Reading a minibinder interface with a PUB domain-containing protein

The target is a PUB domain-containing protein from Chlamydomonadales, or possibly one domain of it: MGYGGYVSAKLPPAKPSEVEAAVQAVKSMEAVEMIHKLVYNCAVQPKEDKYRKVRLANPKVKAILGDTPGAVDAMTALGWSLEEADGEPVLVVPAGKFLNMQQVRVVEAARDKLAKELKDAQRHNNASSLLA

The starting design is a 64-residue minibinder: NEKGLTEEERERMLMAMVMDGMNNPKFNEWAEANGKDDAFMNAFMPGDVRKAASFVMEYEAAQQ

The predicted pose of the binder on its target:
Amino acid sequence: MGYGGYVSAKLPPAKPSEVEAAVQAVKSMEAVEMIHKLVYNCAVQPKEDKYRKVRLANPKVKAILGDTPGAVDAMTALGWSLEEADGEPVLVVPAGKFLNMQQVRVVEAARDKLAKELKDAQRHNNASSLLA
Amino acid sequence: NEKGLTEEERERMLMAMVMDGMNNPKFNEWAEANGKDDAFMNAFMPGDVRKAASFVMEYEAAQQ
């Protein structure tokens, strides 16, 4: 469904990295938006430890990321590690690892691509069911 | 009003409070029980840090 169509065949393709592919596999806008926010916070405030942990047992985080196919994998591809704290799963940016705006741009591109895919799908469904 | 803190520093402090709340099981339970979990997330996602932090402050006040 979603293709790396913004990279033309005439240019040396920026090969979709494993990171790009993992984020593009997430097909929930809500999940991609949360991934974007979490990565953005880490990229712009890389030394703030409070952004470097996300509790997956938080019911809203679970519903948005944990229960969305591919979302946790996308987070790990972006630099987070799935670990355990106090008997619960957490995503943690490991000590010494820093995210930057490159990861943010990957997520933003995937978000824009998904938004277009969903909008195109909605237009198709609306035209076929409403005669409008 | 933020003479000792720039606007950026204040936002960082408030967002740190927000993340402490997101990662605090007791805050998560309180927000759900009080019907505030959706509003908290709807503030967090677009970066309305003051609104998101206000829920954490409300929780802290309720623990007195």

The site mixes charged and nonpolar surfaces. The binder's first helix lies along target Gln45, Lys50 and Tyr51, its second meets target Arg55 and Asn58, and its third reaches target Glu33, Met34, Lys37 and Lys60.

All structures and outcomes here are predicted, not measured. Each variant edits the best design so far, initially the starting binder.

Binder Asp20 rests against target Lys50 and forms a salt bridge with it. What does D20F do?

Result: The variant ranks far worse and cannot be placed reliably on the target. Phenylalanine removes the negative charge and adds bulk, and either could spoil the pairing with lysine.

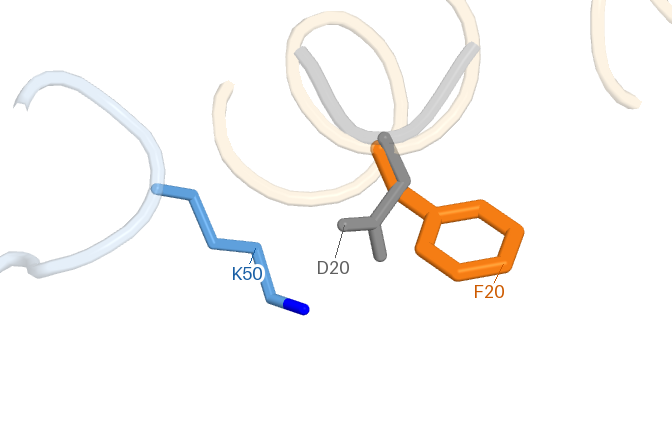
D20F overlaid on the earlier design's pose near target Lys50, with the old side chain gray, the new one orange and the target residue blue. Dashes in these pictures mark polar contacts in a single prediction; a bond that most other predictions lack is treated as absent in the text.

Binder Pro25 lies against target Arg55, and binder Met41 against target Lys60. How does P25D/M41S fare?

Result: It is predicted to weaken binding greatly, and no dependable arrangement emerges. Both edits trade nonpolar surface for small polar groups, so lost packing is plausible, but neither can be blamed alone.

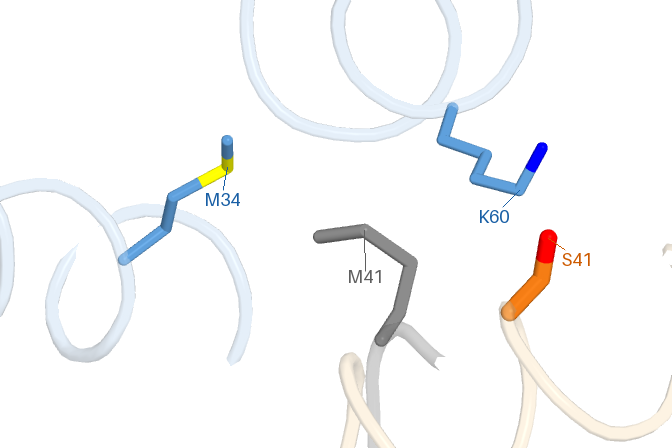
The M41S edit, with target Met34 and Lys60.

What if P25W alone puts a large aromatic ring where the binder's proline meets target Arg55?

Result: The variant ranks lower. Tryptophan only grazes the arginine, although binder Met41 gains contact with target Met34. The compact proline probably fits this spot better and may help shape the second helix.

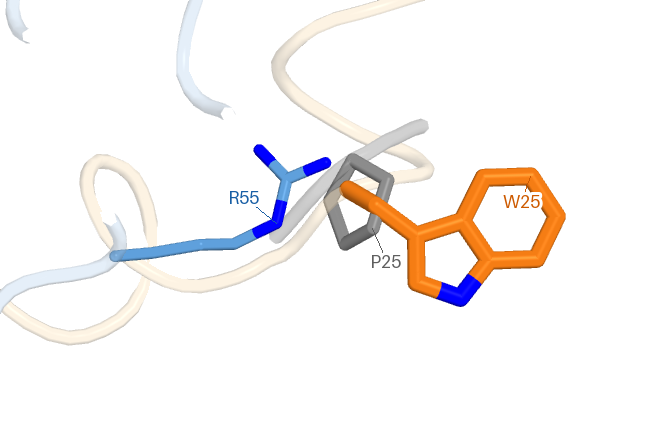
P25W beside target Arg55.

In the first helix, binder Arg12 touches target Gln45, while binder Ala16 scarcely reaches target Glu48 and Lys50. What follows from R12E/A16L?

Result: The pair is predicted to strengthen binding, and both edits are carried forward. Binder Glu12 keeps the Gln45 contact, and Leu16 settles against target Glu48, Lys50 and Tyr51. Leucine may fill space that alanine leaves empty, though the charge reversal at position 12 could also contribute.

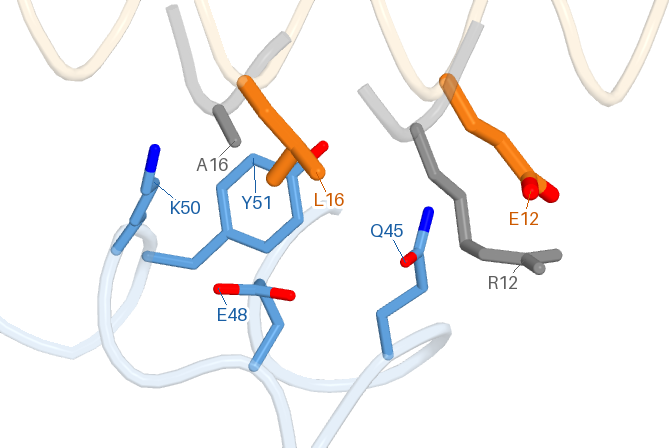
R12E/A16L, with target Gln45, Glu48, Lys50 and Tyr51.

Binder Leu16 now contacts target Glu48, Lys50 and Tyr51, and binder Met41 contacts target Met34 and Lys60. How does L16E/M41Y compare?

Result: It ranks far lower. Binder Glu16 keeps the same neighbors but brings its negative charge close to target Glu48. Binder Tyr41 hydrogen-bonds to target Glu30 and touches Met34, Lys60 and Ile64, while binder Asp37 loses its salt bridge to target Lys60. Repulsion and the lost bridge may outweigh the added contacts.

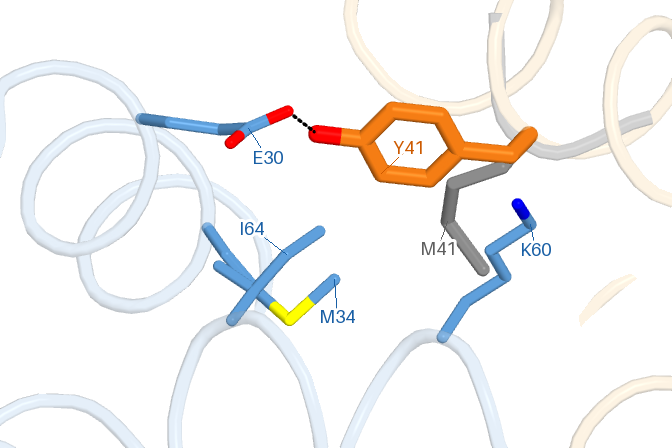
M41Y among target Glu30, Met34, Lys60 and Ile64.

Binder Glu12 touches target Gln45, and binder Asp38 forms a salt bridge with target Lys60. What happens when E12Q/D38V removes both charges?

Result: The edits are predicted to destabilize the complex severely, leaving the binder's placement uncertain. Loss of the salt bridge is a likely cause, but the variant does not separate the two edits.

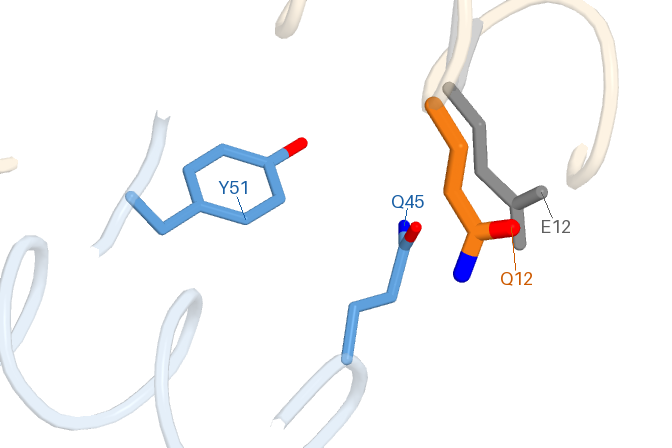
E12Q overlaid on the earlier design's pose, with target Gln45 and Tyr51.

With binder Asp20 paired to target Lys50 and binder Pro25 against target Arg55, where does D20A/P25Y rank?

Result: Far below the best design so far, with no trustworthy binding geometry. This fits the earlier variants, since it removes the acid at position 20 and puts a large ring at position 25. Either could be costly.

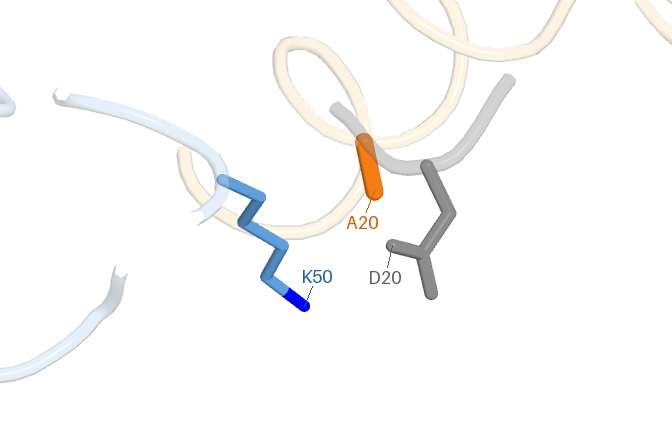
The D20A edit near target Lys50.

Binder Gln63, in the fourth helix, has no lasting contact with the target. What does Q63M do?

Result: The ranking is essentially unchanged, and the edit is not kept. Methionine makes no steady contact either, presumably because this end of the binder lies outside the interface.

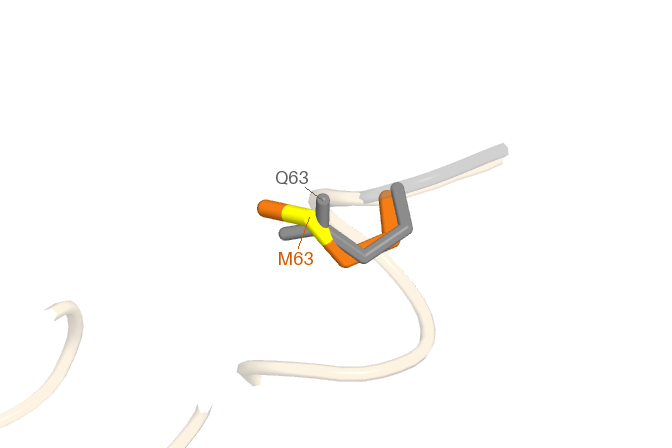
Q63M, with no target residue near enough to draw.

Binder Pro25 meets target Arg55, and binder Met41 meets target Met34 and Lys60. How do the arginines of P25R/M41R fare?

Result: They are predicted to weaken binding sharply, and the binder finds no reliable position. Each edit brings positive charge toward a positive target residue, so repulsion is a reasonable guess, alongside disturbed packing.

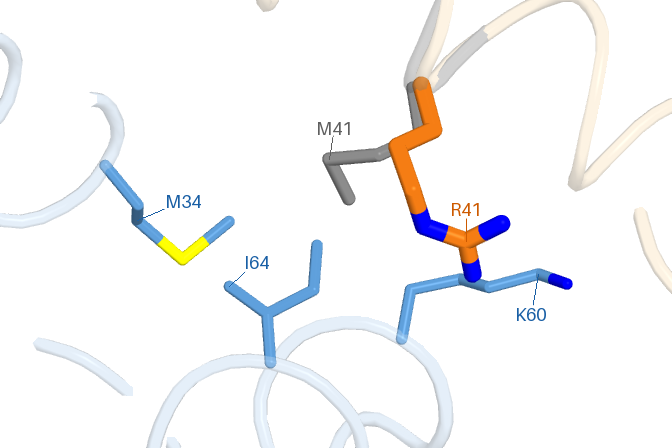
M41R overlaid on the earlier design's pose, with target Met34, Lys60 and Ile64.

Binder Leu16 sits against target Glu48, Lys50 and Tyr51. What if L16F makes it aromatic?

Result: The variant ranks far worse. Phenylalanine keeps those contacts and adds target Gln45, but binder Asp37 loses its salt bridge to target Lys60. The ring may shift the binder enough to disturb the third helix. Touching more of the target need not mean fitting it better.

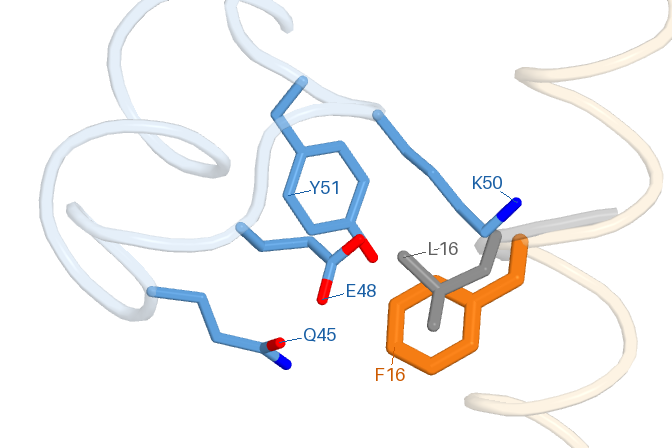
L16F with target Gln45, Glu48, Lys50 and Tyr51.

Binder Asn28, in the second helix, hydrogen-bonds to target Arg55. What comes of lengthening it by one carbon with N28Q?

Result: The edit is predicted to destabilize the complex. Glutamine loses the hydrogen bond and leans on target Pro59 instead, suggesting that the shorter side chain holds its oxygen at a more suitable distance from the arginine.

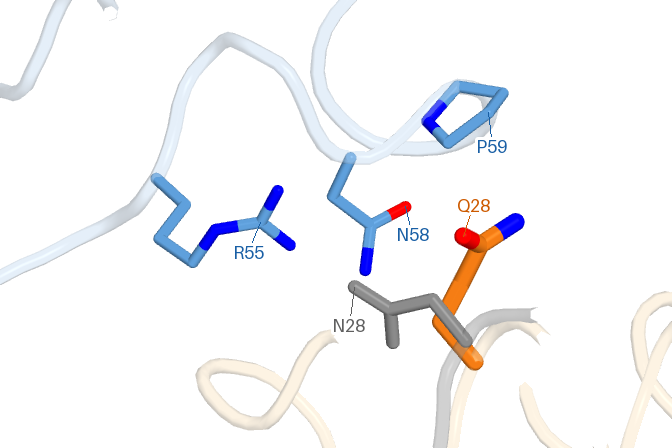
N28Q with target Arg55, Asn58 and Pro59.

Binder Asp20 pairs with target Lys50, and binder Asn28 with target Arg55. What happens when D20S/N28D moves the negative charge from one position to the other?

Result: The variant ranks much lower. Binder Ser20 touches target Lys50 without a salt bridge. Binder Asp28 forms one with target Arg55, hydrogen-bonds to Asn58 and touches Pro59. Meanwhile, binder Asn23 loses its packing and hydrogen bond with target Arg55 and bonds to the backbone of target Lys50. The new salt bridge apparently cannot replace the old one.

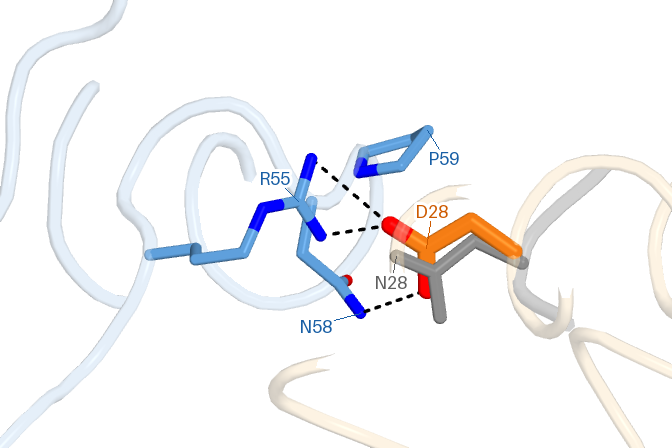
The N28D edit, with target Arg55, Asn58 and Pro59.

Binder Phe44, in the third helix, lies against target Lys37. What does the added hydroxyl of F44Y do?

Result: It is predicted to stabilize the complex, and F44Y joins R12E/A16L in the best design so far. Binder Tyr44 keeps the packing and gains a hydrogen bond to target Lys37 through its own backbone. Since that bond does not use the hydroxyl, the benefit may come from a subtle change in how the helix sits.

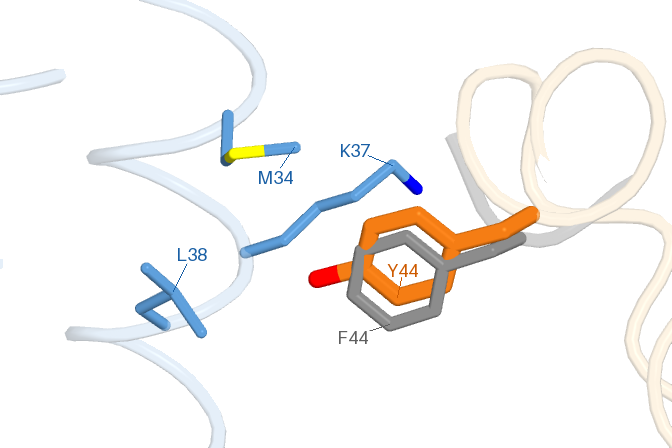
F44Y with target Met34, Lys37 and Leu38.

Binder Asn28 hydrogen-bonds to target Arg55, while binder Glu58, in the fourth helix, has no steady target partner. How does N28D/E58Q compare?

Result: It ranks about level, and neither edit is kept. Binder Asp28 again forms a salt bridge with target Arg55 and engages Asn58 and Pro59, while binder Gln58 stays unengaged. The backbone of binder Met22 bonds to target Arg55 and binder Met41 reaches target Ile64, but binder Asn23 loses its packing with the arginine. Gains and losses may cancel.

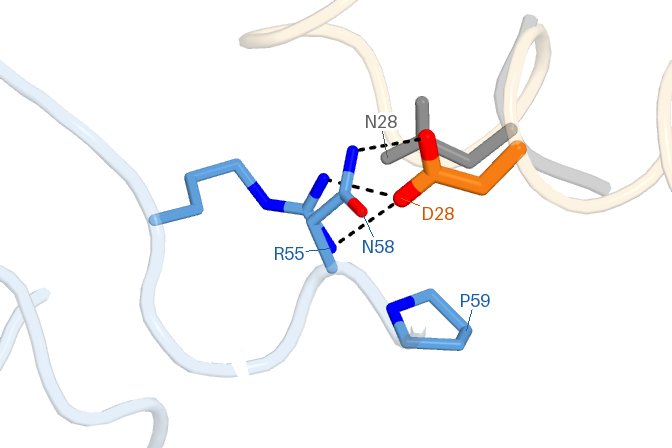
N28D beside target Arg55, Asn58 and Pro59.

Binder Met15 rests on target Tyr51, and binder Asp20 holds its salt bridge to target Lys50. What follows from M15S/D20Y?

Result: Binding is predicted to weaken greatly, with no convincing placement of the binder. Shortening methionine may sacrifice packing, but that edit is not isolated, and every variant so far that replaces Asp20 ranks far worse.

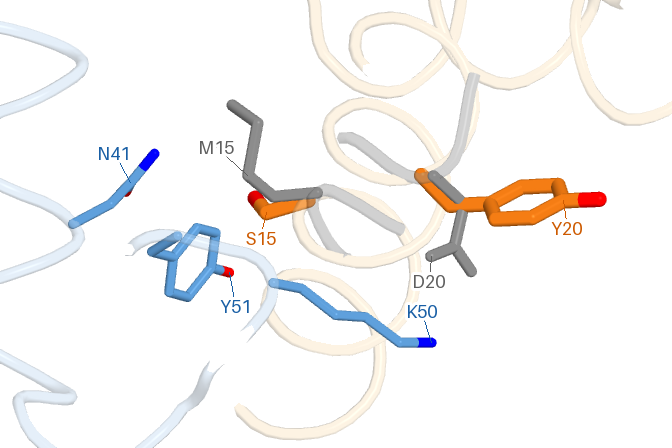
M15S/D20Y overlaid on the earlier design's pose, with target Asn41, Lys50 and Tyr51.

What does N28D do alone, where the binder's asparagine hydrogen-bonds to target Arg55?

Result: Predicted binding stays about the same, and the edit is not kept. Aspartate repeats its salt bridge to target Arg55 and its contacts with Asn58 and Pro59. Binder Met22 gains a backbone bond to that arginine, and binder Met41 touches target Met34, but binder Asn23 trades its hold on target Arg55 for the Lys50 backbone. This apparently even exchange points to D20S as the likely liability in D20S/N28D.

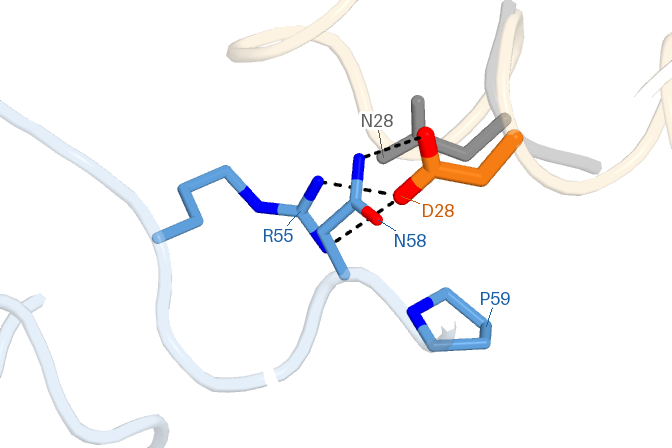
N28D with target Arg55, Asn58 and Pro59.

Binder Leu16 still contacts target Glu48, Lys50 and Tyr51. How does L16Y fare?

Result: It ranks far lower. Tyrosine touches target Lys50 and makes a backbone hydrogen bond to target Tyr51, but loses leucine's packing with Glu48 and Tyr51. Together with L16F, this suggests that an aromatic ring is too large or too rigid here.

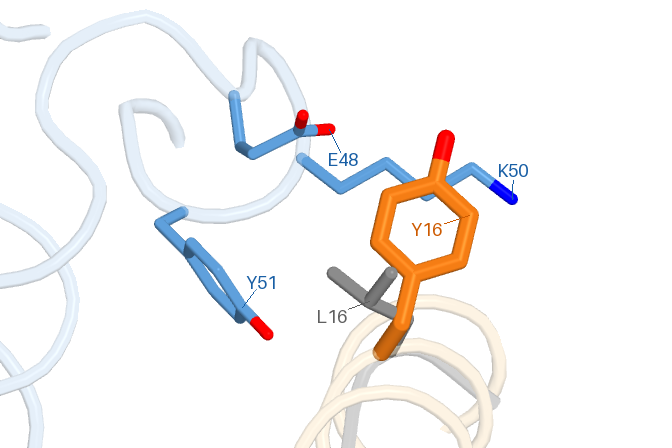
L16Y with target Glu48, Lys50 and Tyr51.

Binder Met41 lies against target Lys60. What does M41Y do on its own?

Result: It is predicted to weaken binding. Tyrosine contacts target Met34 and Lys60 and hydrogen-bonds to Asn58, but binder Asp37 loses its salt bridge to target Lys60, and binder Asn23 its packing with target Arg55. The ring probably disturbs its neighbors. The larger drop for L16E/M41Y hints that L16E carries its own cost.

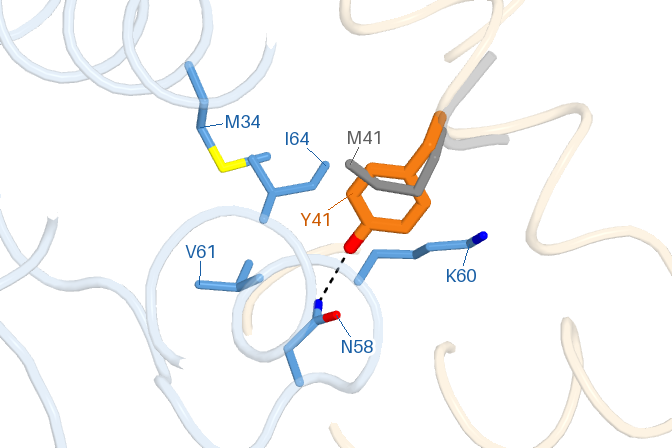
M41Y among target Met34, Asn58, Lys60, Val61 and Ile64.

The best design overall carries R12E/A16L/F44Y, ranks far better than the start and has a confidently predicted interface: NEKGLTEEEREEMLMLMVMDGMNNPKFNEWAEANGKDDAFMNAYMPGDVRKAASFVMEYEAAQQ

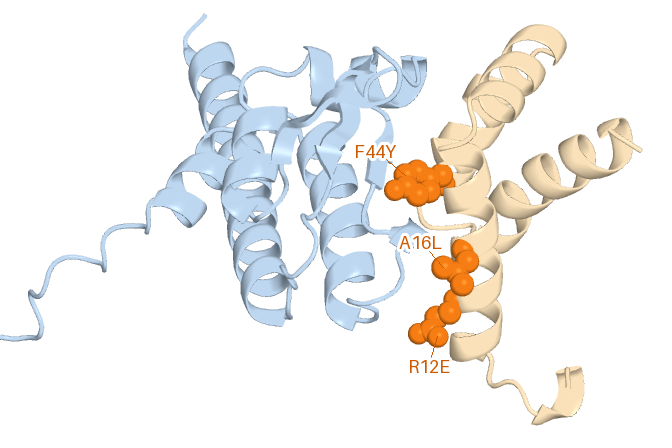
The whole final complex, with the target pale blue, the binder pale orange and the side chains that differ from the start as orange spheres.

The predictions favor a binder that meets this target's lysines with acids: Asp20 for target Lys50, and Asp37 and Asp38 for target Lys60. The evidence is strongest for Asp20, while support for the other two comes from variants with other changes. In the first helix, they favor a medium-sized nonpolar side chain at position 16, where leucine joins binder Met15 and Met19 around target Tyr51. Binder Glu12 ends up hydrogen-bonded to target Gln45, though its separate value is unknown.

Around target Arg55, the predictions favor compact binder residues: Asn23 to bond with the target backbone, Pro25 for packing, and asparagine or aspartate at position 28. In the third helix, they favor flexible Met41 against target Lys60 and Tyr44 against target Lys37, with binder Met45 covering target Glu30, Glu33 and Met34.

They argue against replacing binder Asp20, placing aromatic rings at positions 16, 25 or 41, and lengthening position 28 to glutamine. More tentatively, they disfavor like charges beside target Glu48, Arg55 or Lys60, and new contacts gained at the expense of an existing salt bridge.